Researcher: How does a nanobody hold on to a site where small and hydrophobic helix residues lie among polar side chains, next to a charged chain end? The target is a RimJ/RimL family protein N-acetyltransferase from Rhodospirillales.

Target sequence: MTEGTFSIRVLSPEDAIQYRIFRLTALKRYPHLFRADADEEAQKPLASTERRLKESPANRWTGAFDASRNLIGCIGFRREPGIKRRHIGQVLGLQIAPQWQRRGIATALLQDVIAQASSLGISQIELSLTLPNEAAEKLYDRLGFVTYGLERDALRVGGQSHDKQHRQLKLD

Starting nanobody: QLQLVESGGGLVQAGGSMRLSCAASRNVIALVMGWHRQAPGKQRELVAKIFLVNANYADSVKGRFTISRDNTKNTVYLQMNSLKVEDTAVYYCAALDFKTKETYWGQGTQVTVSS

Predicted starting complex, target first:
């Protein structure tokens, strides 16, 4: 049996410890790819993570798991608040464990989010990525995300400036 | 609502190829798009479906048919190769909307494979 078998499910506050470890590991390994800082996030109480994972019509986190139920990927979805913006959804926090990359997990997580967003009547999804990131750009191109903005000097990591690219996918 | 219009059907010799197109009246990126067919005296059956990048096929057409989409044109295609007389049918484009849970159908296009 291949080690590439994975399953997908919605995360809940009961997953907070495993999710927190997974997220902190990524923030330490790839500080330039995330807005959040590993040390700052490590200072926050576990309750902060539990709140992040509390499912509602406006907030949903989805995880990918290996056969041993280890978290190997995740993605977040948040609906914009307020009557003027509730047609917009935000995709955030897409990350895949290094040894599980290039096995279709990111695509599966994005497809799950897009299906969820459509069922809720969301008409557009927004996300951002730190440049350069050729793999993410190719993935988002293939799924139909279109660039609408460049945020120059969006992150500074170790004295290095990094730009962010903002993309939008229209669903209707 | 959503309107679907098929084109590209016609008469083809067995062993030949044909490409069907389905133009949608609006953005279909978040819909499950598919092709179904109905031969004379038979029930309508699924041929192929696609959601984003994932495609699935009926066993009878695997390896011969390819479903694809061009989201910039709101169009879905069915490339049919190695056609057999048994592929003769009216081919219908279909779309499943996750929001409404409704399936939308085109008017159909006739494909006739002659021996």
């Amino acid at each position: 049996m291949t080690e590439g078998t994975f399953s997908i499910r919605v995360l809940s506050p009961e997953d907070a410890i495993q999710y927190r470890i997974f997220r902190l590991t990524a923030l330490k390994r790839y500080p330039h790819l995330f807005r959040a800082d590993a040390d700052e996030e490590a200072q926050k109480p576990l309750a902060s993570t539990e709140r992040r994972l509390k499912e509602s019509p406006a907030n949903r986190w989805t995880g990918a798991f290996d056969a041993s139920r280890n978290l190997i990927g995740c993605i977040g979805f948040r609906r914009e608040p307020g009557i003027k913006r509730r047609h917009i959804g935000q995709v955030l926090g897409l990350q895949i464990a290094p040894q599980w990359q290039r096995r279709g997990i990111a695509t599966a997580l994005l497809q799950d989010v897009i299906a969820q967003a459509s069922s809720l009547g969301i008409s557009q999804i927004e996300l951002s990525l730190t440049l350069p990131n050729e793999a993410a750009e190719k993935l988002y191109d293939r799924l139909g995300f279109v660039t609408y903005g460049l945020e120059r000097d969006a992150l500074r990591v170790g004295g290095q400036s990094h730009d962010k690219q903002h993309r939008q996918l229209k669903l209707d | 609502q959503l309107q679907l219009v098929e084109s590209g059907g016609g008469l083809v010799q067995a062993g030949g190829s044909m490409r069907l197109s389905c133009a949608a009246s609006r953005n279909v990126i978040a819909l499950v798009m598919g092709w179904h067919r109905q031969a004379p005296g038979k029930q309508r059956e699924l041929v192929a479906k696609i959601f984003l990048v994932n495609a699935n096929y009926a066993d009878s057409v695997k390896g011969r048919f390819t479903i694809s989409r061009d989201n910039t044109k709101n169009t879905v295609y069915l490339q049919m190769n190695s056609l057999k007389v048994e592929d003769t049918a009216v081919y219908y484009c279909a779309a499943l909307d996750f929001k409404t849970k409704e399936t939308y159908w085109g008017q159909g296009t006739q494909v006739t494979v002659s021996s």

Modeller: It has to cover the nonpolar surface while leaving polar groups with partners. Initially, the binder's CDR1 meets the target's end, L169 to D172, while CDR2 and CDR3 lie along the helix running through target Q111 to S119. Every structure and binding effect here is computed, not measured. Numbering is sequential along each chain, with no antibody scheme.

Researcher: The first candidate changes D to P at position 97 and F to L at position 98, in CDR3. What happens?

Modeller: The modelled interface deteriorates. Binder F98 lies against target A115, S118 and S119, while D97 has no stable partner. The candidate cannot be placed reliably. Leucine may cover too little helix, or proline may distort the loop.

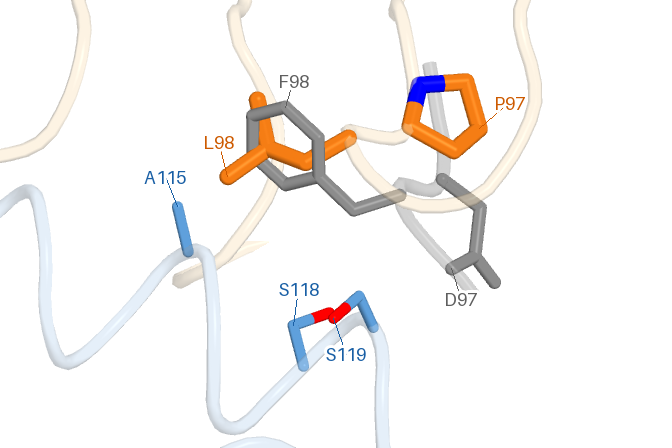
F to L at position 98 and D to P at position 97, with old side chains gray, new ones orange, and target A115, S118 and S119 blue. In every panel, a dashed line is a polar contact in that particular model; some don't hold up in repeat predictions, and the text doesn't count them.

Researcher: And L to V at position 52, in CDR2?

Modeller: This improves the modelled interface and becomes the baseline. Leucine touches target Q111, I114 and L143, whereas valine here reaches only Q111 and I114. A compact hydrophobic group may simply fit more comfortably.

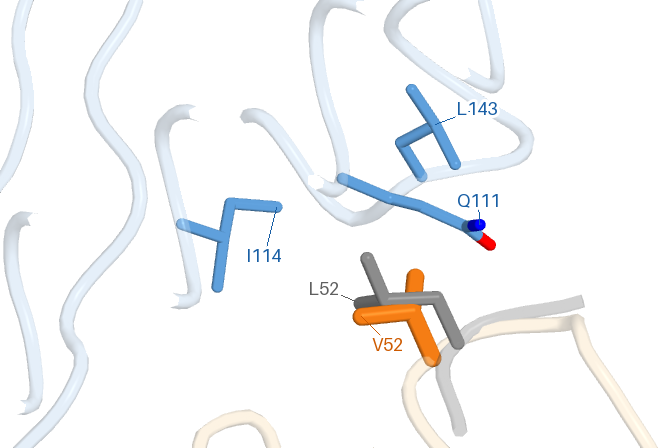
L to V at position 52, beside target Q111, I114 and L143.

Researcher: What about N to V at position 27 with K to Q at position 99?

Modeller: The modelled interface deteriorates sharply. In the baseline, binder N27 hydrogen-bonds to the target's K170 backbone and touches D172, while binder K99 meets target G121. No dependable pose emerges afterwards. Valine's side chain cannot make that bond, though either edit could be responsible.

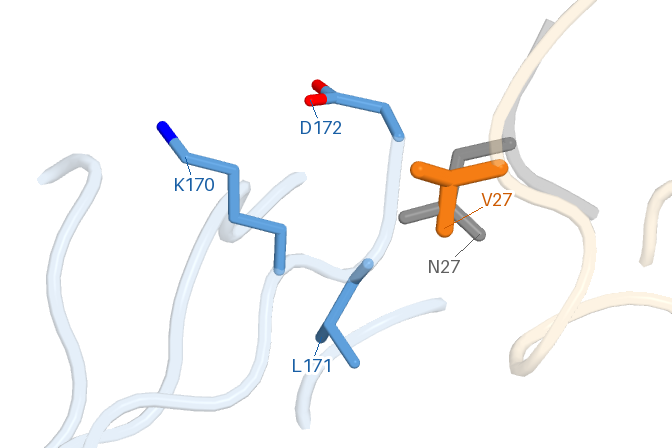
N to V at position 27, near target K170, L171 and D172.

Researcher: Suppose we change V to L at position 52 and K to G at position 101?

Modeller: There is a large deterioration in the modelled interface, and the binder's placement becomes uncertain. Leucine replaces the preferred valine against target Q111 and I114. Binder K101 has no lasting contact, so any added cost from glycine may come from loosening CDR3.

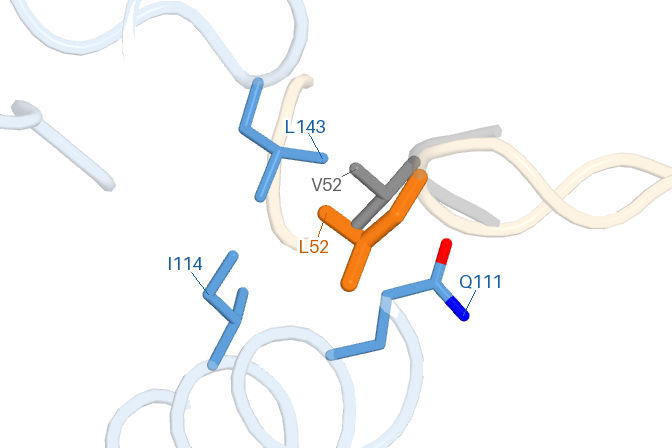
V to L at position 52, overlaid on the earlier pose, with target Q111, I114 and L143.

Researcher: How does A to I at position 30 fare?

Modeller: The modelled interface deteriorates greatly. This CDR1 alanine rests against target L171, and isoleucine yields no convincing arrangement. The space is probably too tight for a branched side chain.

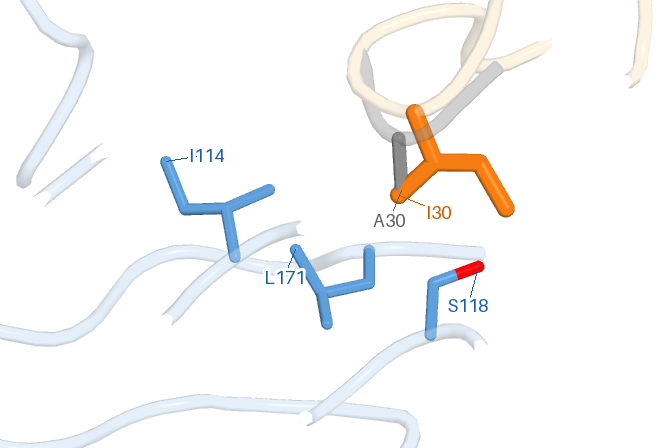
A to I at position 30, with target I114, S118 and L171.

Researcher: And A to F at position 30, together with F to V at position 98?

Modeller: Again the modelled interface deteriorates severely, leaving no trustworthy pose. A ring may crowd target L171 where alanine fits, while valine would cover less of target A115, S118 and S119. The two effects cannot be separated.

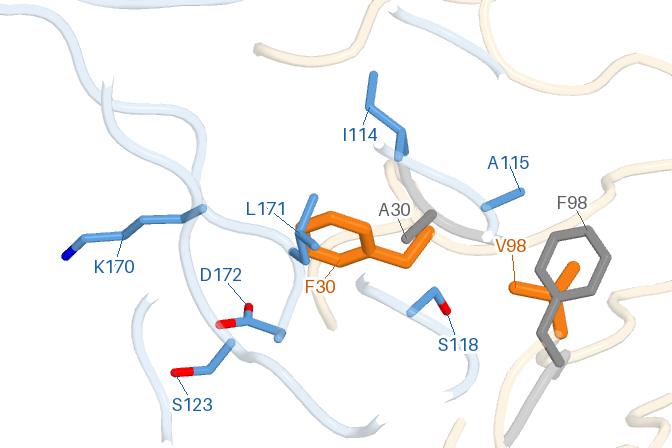
A to F at position 30 and F to V at position 98, overlaid on the earlier pose, with target residues including A115, S118 and L171.

Researcher: What does N to T at position 54 do?

Modeller: It improves the modelled interface substantially and is carried forward. The CDR2 asparagine only grazes target Q111, whereas threonine hydrogen-bonds to it through both backbone and side chain. Its short, branched shape plausibly holds the hydroxyl where the glutamine amide can use it.

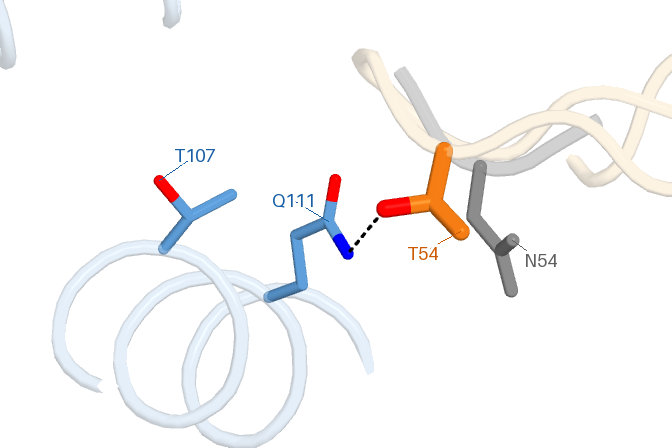
N to T at position 54, near target T107 and Q111.

Researcher: What about V to T at position 52?

Modeller: A steep deterioration of the modelled interface follows. In the current baseline, valine nestles against target Q111, I114 and L143; with threonine, the pose is unresolved. The two are similar in shape, so the likely cost is burying a hydroxyl against hydrophobic neighbours.

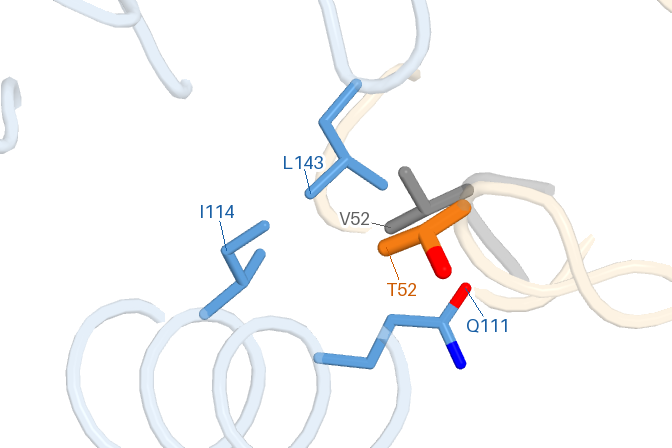
V to T at position 52, overlaid on the earlier pose, with target Q111, I114 and L143.

Researcher: Take V to T at position 32 with V to L at position 52.

Modeller: The modelled interface deteriorates markedly. Leucine keeps valine's partners, target Q111, I114 and L143, and neither residue at binder position 32 makes steady contact. However, a baseline hydrogen bond from binder A30's backbone to target S118 disappears, suggesting that CDR1 shifts.

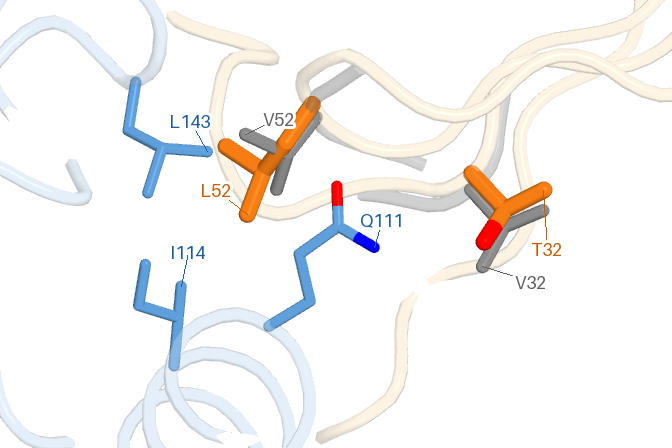
V to L at position 52 and V to T at position 32, with target Q111, I114 and L143.

Researcher: And F to L at position 51 plus F to R at position 98?

Modeller: With those, the modelled interface deteriorates heavily. Binder F51 covers target Q111, I114 and A115, and binder F98 continues along that helix. Without both rings, no reliable placement appears, perhaps because smaller or charged side chains cannot replace their broad nonpolar faces.

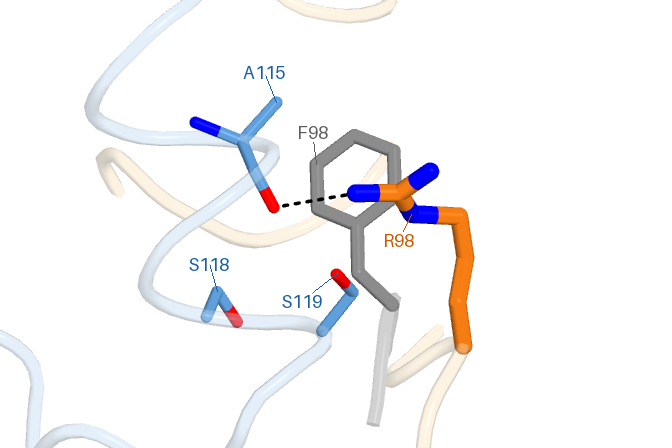
F to R at position 98, beside target A115, S118 and S119.

Researcher: What comes of V to A at position 53?

Modeller: The modelled interface deteriorates by a wide margin. Alanine retains the backbone hydrogen bond to target Q111 but loses valine's contact with target R142 and L143, so those methyl groups appear important. Binder A30's bond to target S118 also goes.

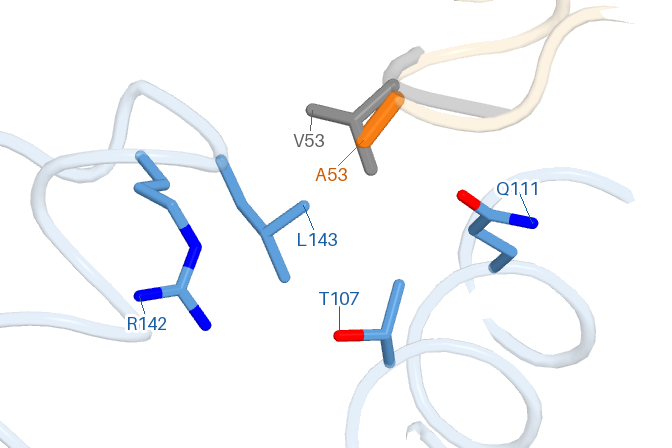
V to A at position 53, with target T107, Q111, R142 and L143.

Researcher: How about N to D at position 56 and L to Y at position 96?

Modeller: The modelled interface improves, and both edits join the baseline. Neither position touches the target consistently, before or after. Elsewhere, binder I29 gains contact with target L169, while binder A30 loses its bond to target S118. The effect may be indirect; the contacts do not settle it.

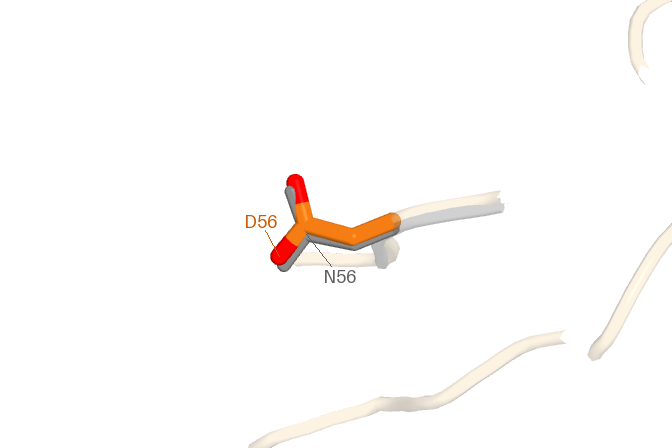
N to D at position 56, with no target residue close enough to draw.

Researcher: Consider I to V at position 29 with F to T at position 51.

Modeller: That pair makes the modelled interface deteriorate sharply. Binder I29 lies against target L169 and L171, and binder F51 against target Q111, I114 and A115. The new pose is uncertain, but both edits remove nonpolar surface, a plausible cause.

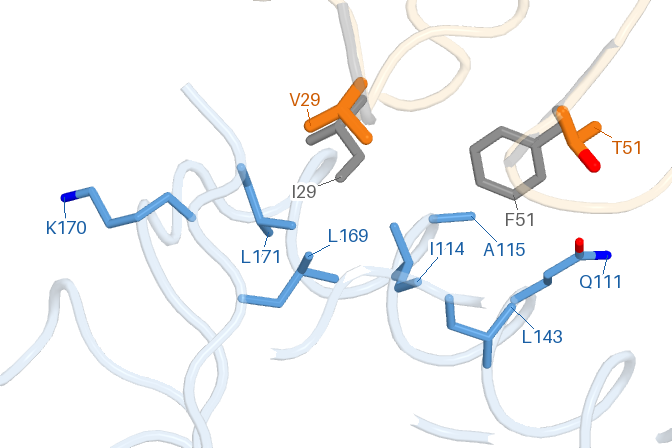
F to T at position 51 and I to V at position 29, overlaid on the earlier pose, with target residues including I114, A115, L169 and L171.

Researcher: And T to K at position 54 with K to N at position 99?

Modeller: Here the modelled interface deteriorates. Binder K54 keeps the backbone bond to target Q111 but loses the side-chain bond, while position 99 trades target G121 for S119. The missing hydroxyl may matter, although neither edit is isolated.

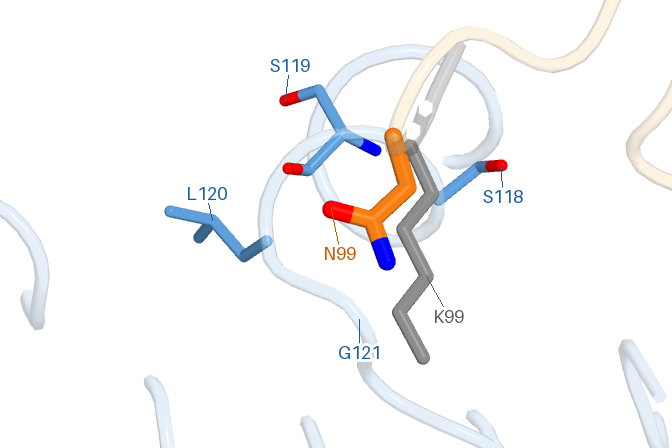
K to N at position 99, near target S118, S119, L120 and G121.

Researcher: What follows from F to K at position 51?

Modeller: The modelled interface deteriorates strongly, with no credible pose. Lysine would put a flexible, charged chain where the ring covers target Q111, I114 and A115, probably a poor match for that largely nonpolar patch.

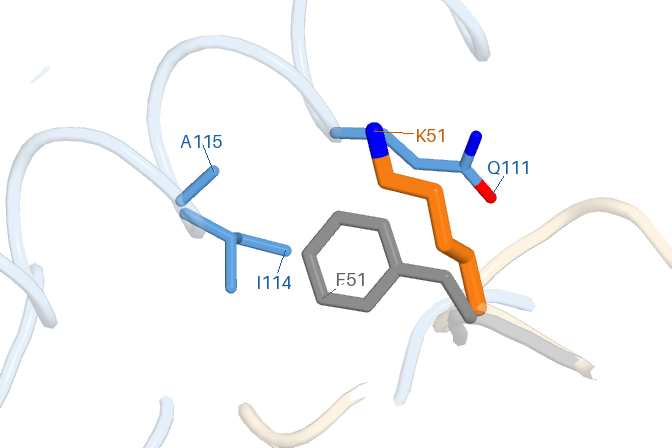
F to K at position 51, overlaid on the earlier pose, with target Q111, I114 and A115.

Researcher: Which candidate ranks highest overall?

Modeller: The one carrying L to V at position 52, N to T at position 54, N to D at position 56 and L to Y at position 96. Its modelled interface improves greatly on the start and is predicted with moderate confidence.

Final sequence: QLQLVESGGGLVQAGGSMRLSCAASRNVIALVMGWHRQAPGKQRELVAKIFVVTADYADSVKGRFTISRDNTKNTVYLQMNSLKVEDTAVYYCAAYDFKTKETYWGQGTQVTVSS

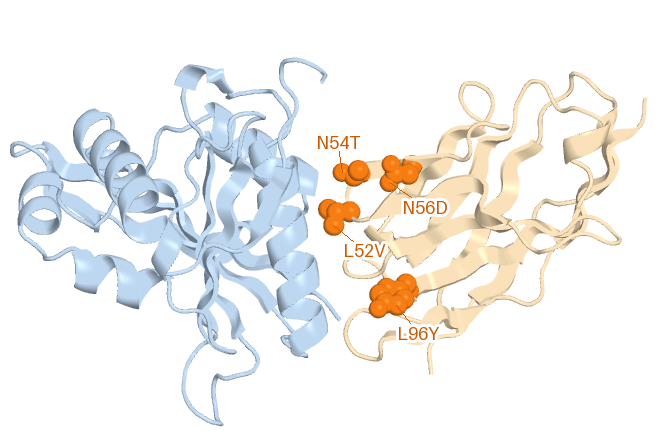
The whole final complex, with the target pale blue, the binder pale orange and side chains differing from the start as orange spheres.

Researcher: So what does this target want from a binder?

Modeller: The predictions favor a hydrophobic CDR2 run of aromatic F51, compact V52 and V53 over target I114, A115 and L143, followed by T54 hydrogen-bonding to target Q111. At the target's chain end, they favor a small binder A30. Polar N27, hydrophobic I29, aromatic F98 and long-chained K99 complete the binder's interface, though their support, like that for D56 and Y96, comes only from paired edits. The predictions argue against lysine at position 51, polarity or extra bulk at 52, trimming 53 and enlarging 30.